# Recognizing a PAZ domain protein from Caenorhabditis remanei

A histidine near the end of a short helix offers a binder both a flat ring to lean on and nitrogen atoms for hydrogen bonds. It belongs to the target, a PAZ domain-containing protein from Caenorhabditis remanei, and lies beside exposed strands and charged loops. Nothing here is measured: every structure and every effect on binding is computed.

Target sequence: MNNSESLRHFLNRECPRWDLRNNIPLVNDRLASFGNLSVSFLHRPQRDPILGRIVIERFNAMDAYFWYRRCKKWMSIEDYFLVHYGYDVRYPKGYVCRLLPAEYKEADCEVGSDNLFPLEVLLINH

Starting binder sequence: SKKEENKKKAEALLKKLQKAIDNVSDPNKPKYQLKPPKFDEDGLEALQEGQEMYKDYPEIAKLFQKTIEVVKEDIAEQKAAQ

Structure prediction before any mutation:
Amino acid sequence: MNNSESLRHFLNRECPRWDLRNNIPLVNDRLASFGNLSVSFLHRPQRDPILGRIVIERFNAMDAYFWYRRCKKWMSIEDYFLVHYGYDVRYPKGYVCRLLPAEYKEADCEVGSDNLFPLEVLLINH
Amino acid sequence: SKKEENKKKAEALLKKLQKAIDNVSDPNKPKYQLKPPKFDEDGLEALQEGQEMYKDYPEIAKLFQKTIEVVKEDIAEQKAAQ
Repeated sequence: MNNSESLRHFLNRECPRWDLRNNIPLVNDRLASFGNLSVSFLHRPQRDPILGRIVIERFNAMDAYFWYRRCKKWMSIEDYFLVHYGYDVRYPKGYVCRLLPAEYKEADCEVGSDNLFPLEVLLINH
Repeated sequence: SKKEENKKKAEALLKKLQKAIDNVSDPNKPKYQLKPPKFDEDGLEALQEGQEMYKDYPEIAKLFQKTIEVVKEDIAEQKAAQ
């Protein structure tokens, strides 16, 4: 019995108008009030769920970049998901989320790409 | 025309993947700069699954294979630096 829903559907229900940029701080306060959530991944459905908090960043998958030494270029989160996972981000102008695992306090201070996901790939398990 | 829609999607994916791994200098400094992420075997497995998904499109399957080789090299370099 699978009780999962996309984060987008979860937000539509819990946080009306969550997609407005000015609302993101309030949305993140609301998300924090739920505490640790069980999260699965649409791009890797075989991966075990992670227990953690979700923080919506105010940048999107096509606008956030890291330096990719092998190709000597700036690589976006959108590009990274395509190159690393073969996953074609459906909503590159959608927000990126940071997943803070329940067991890592120092991870919540890191703005590294390893904990960043396009919002579209996050599933909430109930 | 479902076959034509799938072909259009496949061609768009081909262009995206080619651009993503092209060695092309971009002089524009991005607005949000991140710490480089790691490449790992979990991603490599996902790429191999994606390659199988596009096996009927030889140009795309070939580009997936090139991408798999790039990711394998990244993984090897990360391990050697440990």

The 82-residue binder meets this histidine, His84, with Phe39, Asp40 and Leu47. It also sets three helices against the site and pairs a short strand with the target's Tyr65. Each design is made from, and compared with, the parent sequence, meaning the best so far.

## The loop after helix 1 and the helical contacts

With S25Y and D26E, predicted affinity is far lower. The original loop residues only graze the target's Lys72 and Trp74, and the variant has no reliable pose. Such light contacts leave the loss unexplained.

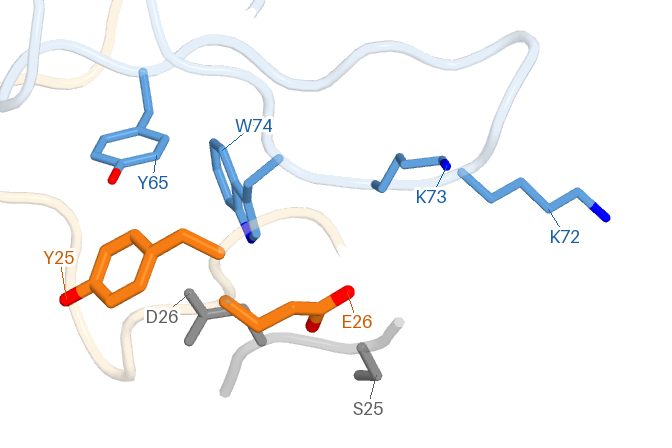
S25Y and D26E near the target's Lys72 and Trp74, with old side chains gray, new ones orange and target residues blue. Each close-up shows one of several predicted models, with close polar atoms joined by dashes; some don't hold up in repeat predictions, and the text doesn't count them.

A design carrying K16E and A46T is much less likely to bind, by the model. Lys16 in helix 1 forms salt bridges with the target's Glu78 and Asp88, while Ala46 in helix 2 rests on its Arg44 and Tyr85. No dependable pose emerges. Charge repulsion at position 16 is plausible, but either substitution could be responsible.

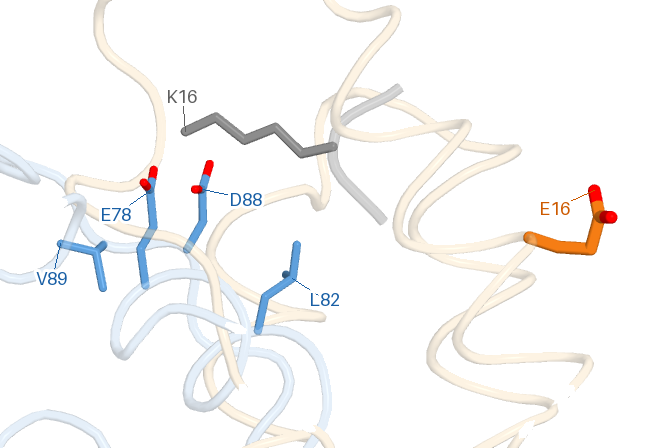
K16E, laid onto the earlier pose, near the target's Glu78 and Asp88.

D74E, in helix 3, raises predicted affinity and enters the parent sequence. The longer acid keeps the hydrogen bond and packing with the target's Tyr68 but gives up a salt bridge to its Arg70. Elsewhere, some helix 1 contacts lapse, while binder Asn23 gains a hydrogen bond to the target's Trp74 backbone. The benefit may come from this resettling.

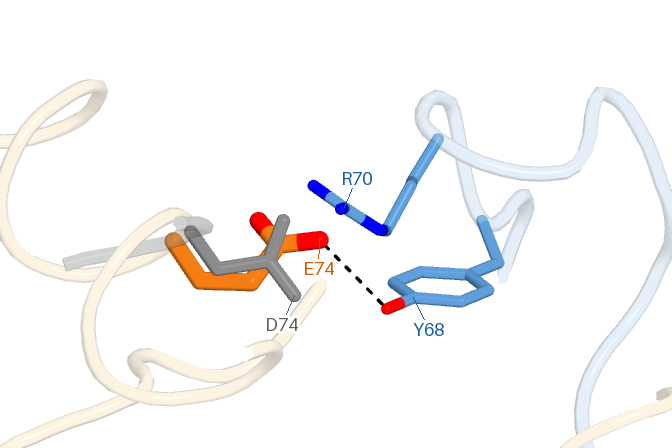
D74E beside the target's Tyr68 and Arg70.

Combining K38G with A46L lowers predicted affinity sharply, and the model cannot place the binder with confidence. Lys38 bonds to the target's Tyr80 through its backbone, which glycine could loosen. Leucine might also crowd the spot where Ala46 meets the target's Arg44 and Tyr85.

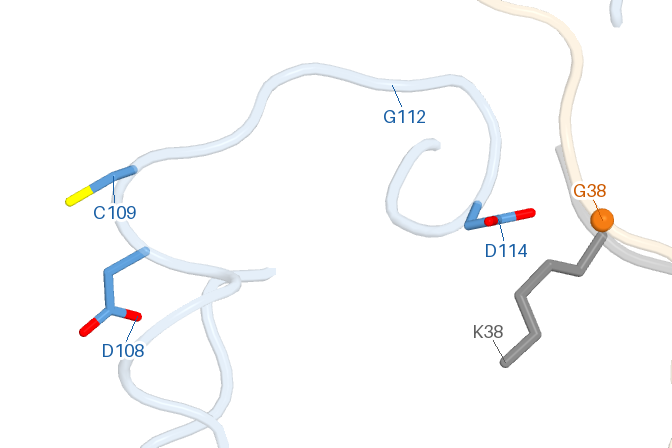
K38G near the target's Asp108, Cys109, Gly112 and Asp114.

A20V makes the binder less likely to bind, by the model. Valine keeps touching the target's Asp79 and trades its Leu82 for Val83. A backbone bond to the target's Lys73 appears, but binder Asn23 loses its hold on Lys73 and Trp74. Branching close to the backbone may sit poorly in helix 1.

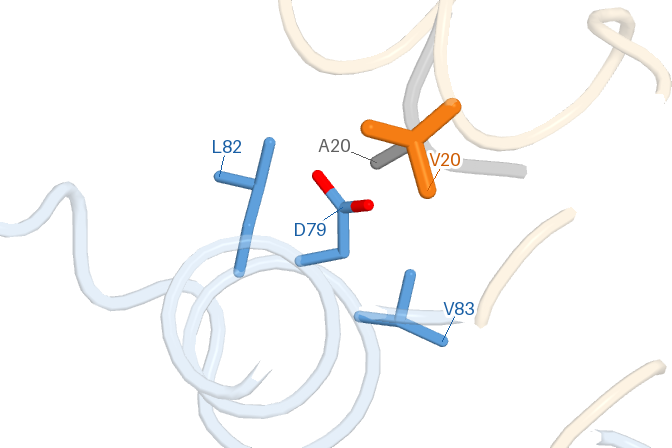
A20V against the target's Asp79, Leu82 and Val83.

## The strand and its neighboring loops and helices

Predicted affinity is higher with Y32V and I60L, and both are carried forward. Valine preserves the backbone pairing with the target's Tyr65 and the packing on Phe59 and Ala64, while dropping tyrosine's contacts with Arg21 and Asp63. Position 60, in helix 3, has no lasting target contact either way. Valine's preference for strands may help, though leucine could contribute within the fold.

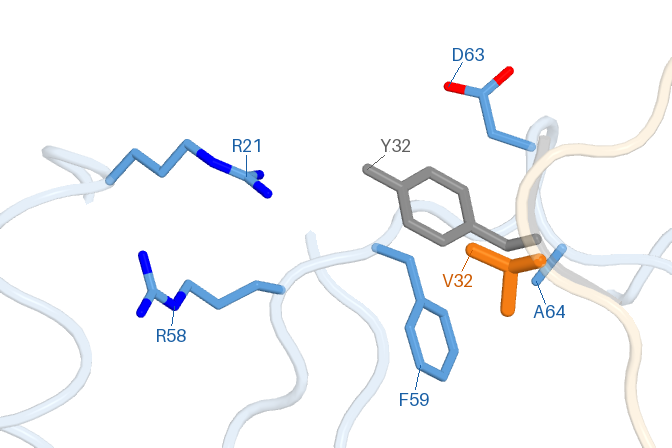
Y32V near the target's Arg21, Phe59, Asp63 and Ala64.

E45I with E49R leaves predicted affinity about the same, so the parent sequence stands. Both helix 2 glutamates surrender salt bridges to the target's Arg44. Ile45 scarcely reaches the target, but Arg49 hydrogen-bonds to its Gln46 and His43 backbone, perhaps compensating.

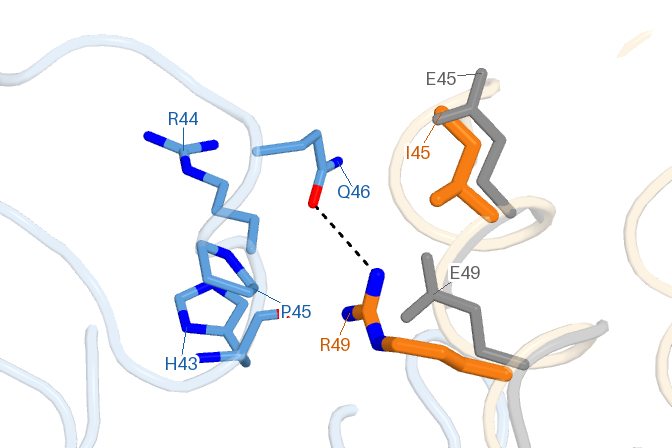
E45I and E49R beside the target's His43, Arg44, Pro45 and Gln46.

The L17N and P36S design is far less likely to bind, by the model. Leu17 covers the target's Leu82 and Val83, whereas polar asparagine reaches only Leu82. Ser36 gains a hydrogen bond to the target's Trp67 backbone, which proline merely brushes. Lost hydrophobic cover or a floppier loop could outweigh that bond.

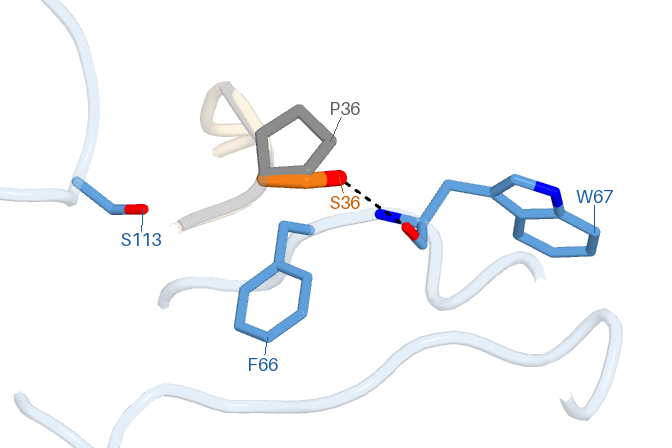
P36S near the target's Phe66, Trp67 and Ser113.

F39I alone brings a large drop in predicted affinity. From its loop, Phe39 packs against the target's Tyr68, Tyr80 and His84; isoleucine retains only His84. Neighboring Lys38 also loses backbone bonds to the target's Tyr80 and Asp114. This aromatic pocket appears to need a broad ring.

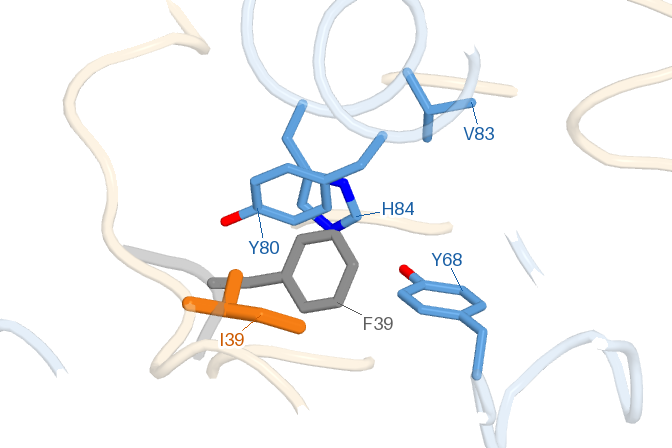
F39I among the target's Tyr68, Tyr80, Val83 and His84.

With L34P and V70I, the binder is less likely to bind, by the model. Proline lacks an amide hydrogen, and Leu34's backbone pairing with the target's Tyr65 disappears, along with packing on Phe59, Ile77 and Val111. Ile70 in helix 3 sits more firmly on the target's Arg70, so the disrupted strand is the likelier cause.

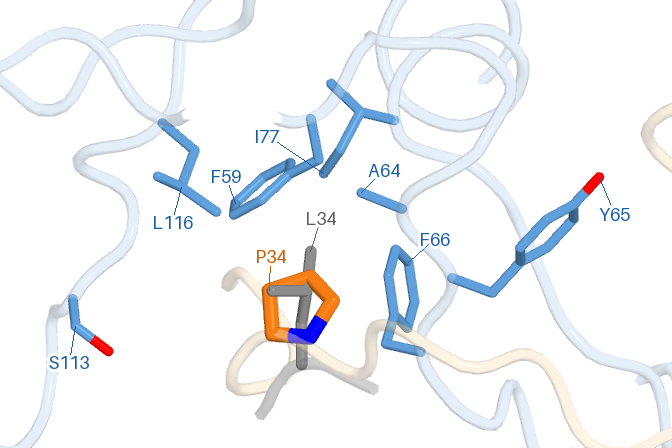
L34P near the target's Phe59, Tyr65, Ile77 and Leu116.

Q33V barely changes predicted affinity and is not kept. Glutamine and valine both lie against the target's Trp74, suggesting that this strand position does not need a polar tip.

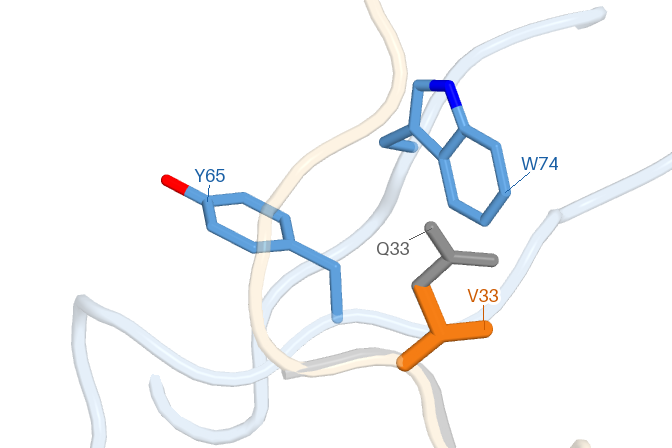
Q33V beside the target's Tyr65 and Trp74.

Predicted affinity falls steeply for N28M with F39Y. Met28 loses asparagine's faint touch on the target's Trp74, and Tyr39 has no steady contact with the pocket or any other part of the target. The added hydroxyl may be hard to accommodate, although the methionine's effect cannot be separated out.

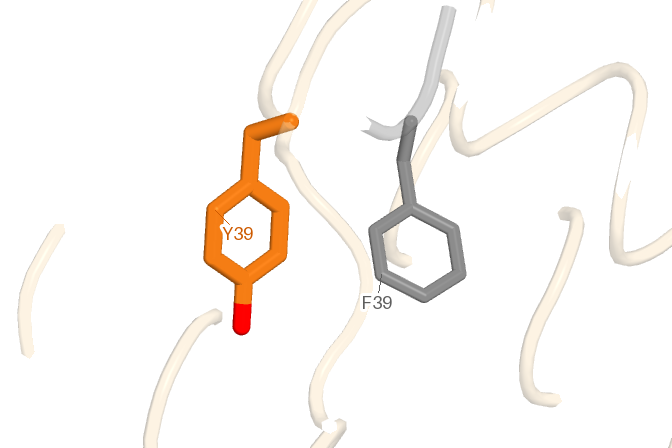
F39Y, with the old binder laid onto the new pose and no target residue close enough to draw.

L17V together with D40Q is much less likely to bind, by the model. Like asparagine earlier, Val17 keeps the target's Leu82 but misses Val83. Gln40 abandons the backbone and side-chain hydrogen bonds that Asp40 makes with the target's His84. Both losses fall on the same target helix, and either may matter.

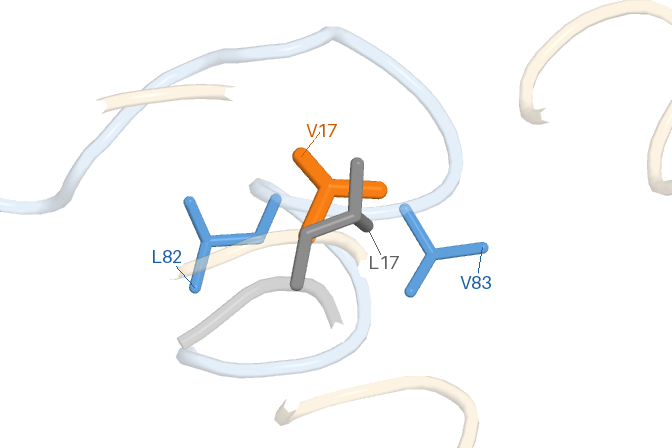
L17V against the target's Leu82 and Val83.

K35R and V71A also give far lower predicted affinity, with no trustworthy pose. Lys35 forms a salt bridge with the target's Glu110 and backbone bonds with Val111 and Ser113, while Val71 in helix 3 just skims its Val83 and His84. Arginine preserves the charge, so these contacts offer no clear explanation.

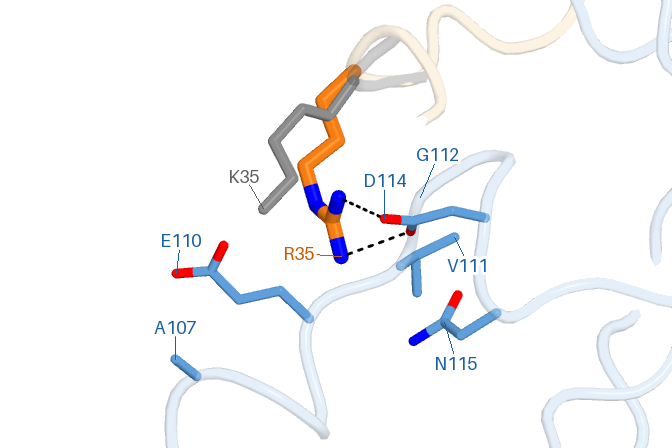
K35R near the target's Glu110, Val111 and Gly112.

## The rim and the aromatic pocket

For P27E plus L44F, predicted affinity is lower. Glutamate forfeits proline's packing on the target's Trp74, and Phe44 in helix 2 loses leucine's slight contact with its His84. Neither finds a steady partner, and the loop may miss proline's rigidity.

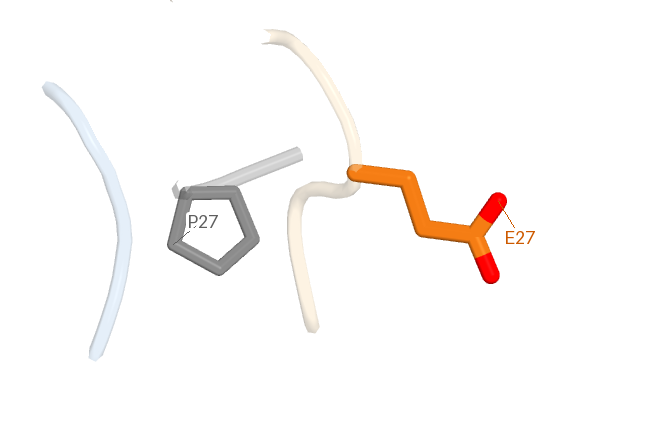
P27E, with the old binder laid onto the new pose and no target residue near enough to show.

E77D is about as likely to bind as the parent sequence, by the model, and is set aside. The shorter acid in helix 3 still pairs with the target's Arg70, so charge seems to matter more than reach.

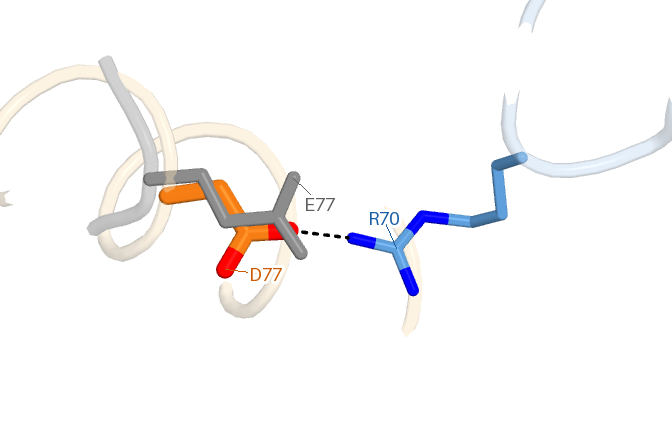
E77D facing the target's Arg70.

A20F leaves predicted affinity essentially level, and alanine stays. The ring extends packing beyond the target's Asp79 to Lys73, Met75 and Val83, but binder Leu17 loses Val83, possibly offsetting the gain. Since phenylalanine is tolerated, size alone cannot explain the earlier result with valine.

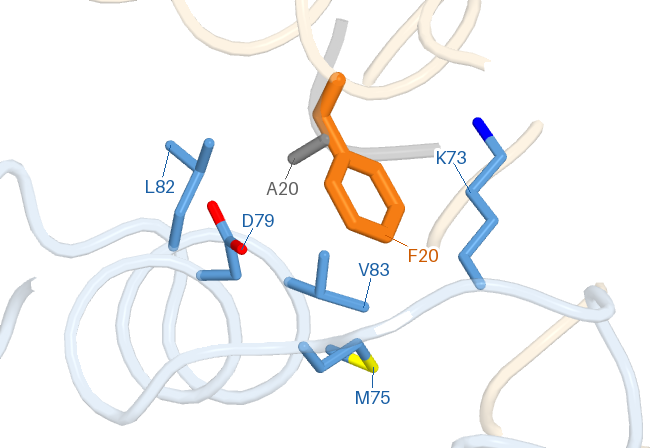
A20F among the target's Lys73, Met75, Asp79 and Val83.

K35P with F39W is more likely to bind, by the model, and becomes the parent sequence. Tryptophan keeps phenylalanine's contacts with the target's Tyr68, Tyr80 and His84 and adds Phe66 and Val83. Pro35 exchanges lysine's salt bridge and backbone bonds for packing on the target's Ser113. A fuller pocket and a stiffer loop are both plausible contributors.

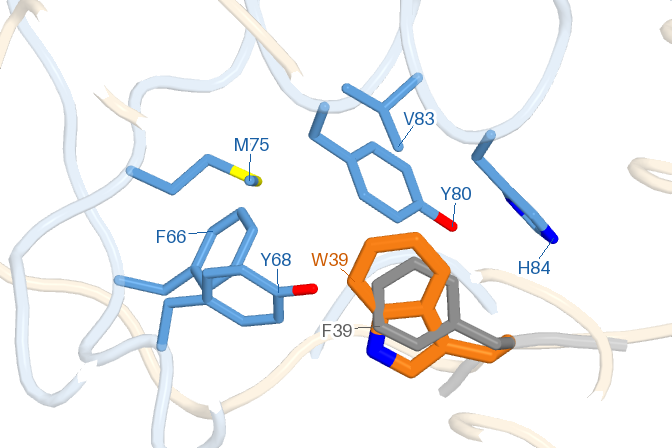
F39W among the target's Phe66, Tyr68, Tyr80, Val83 and His84.

## The whole interface

The best design carries Y32V, K35P, F39W, I60L and D74E. Its predicted affinity is far higher than that of the starting binder, and its interface is modelled confidently, with Glu74 bridging to the target's Arg70 as the original aspartate did.

Final binder sequence: SKKEENKKKAEALLKKLQKAIDNVSDPNKPKVQLPPPKWDEDGLEALQEGQEMYKDYPELAKLFQKTIEVVKEEIAEQKAAQ

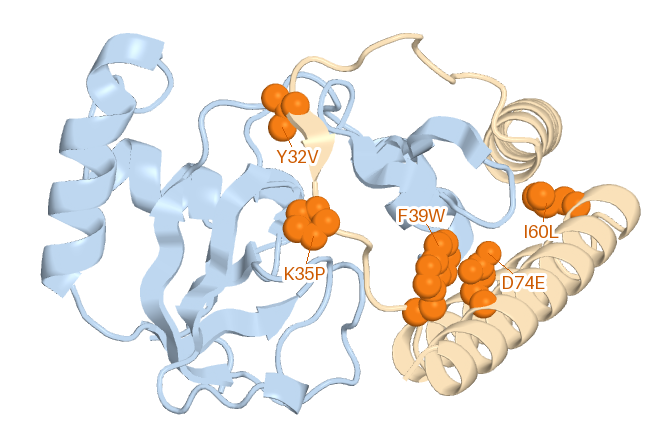
The final complex, with the target pale blue, the binder pale orange and side chains that differ from the start as orange spheres.

The predictions favor a large, hydrophobic aromatic at binder position 39, with tryptophan in the best design, filling the target's pocket around Tyr68, Tyr80 and His84. Beside it, they favor keeping Asp40 to hydrogen-bond with His84. The binder's strand does best with Val32 and Leu34 providing hydrophobic packing and backbone pairing to the target's Tyr65. Leu17 suits the target's Leu82, Lys16 complements its Asp88, and Glu74 reaches its Tyr68. Either acid serves at binder position 77, and positions 33, 45 and 49 allow some variation.

The clearest substitutions to avoid are isoleucine at 39 and valine at 20. Paired substitutions also argue, less certainly, against tyrosine at 39, proline at 34, an acid at 16, shorter or polar residues at 17, and anything larger than alanine at 46.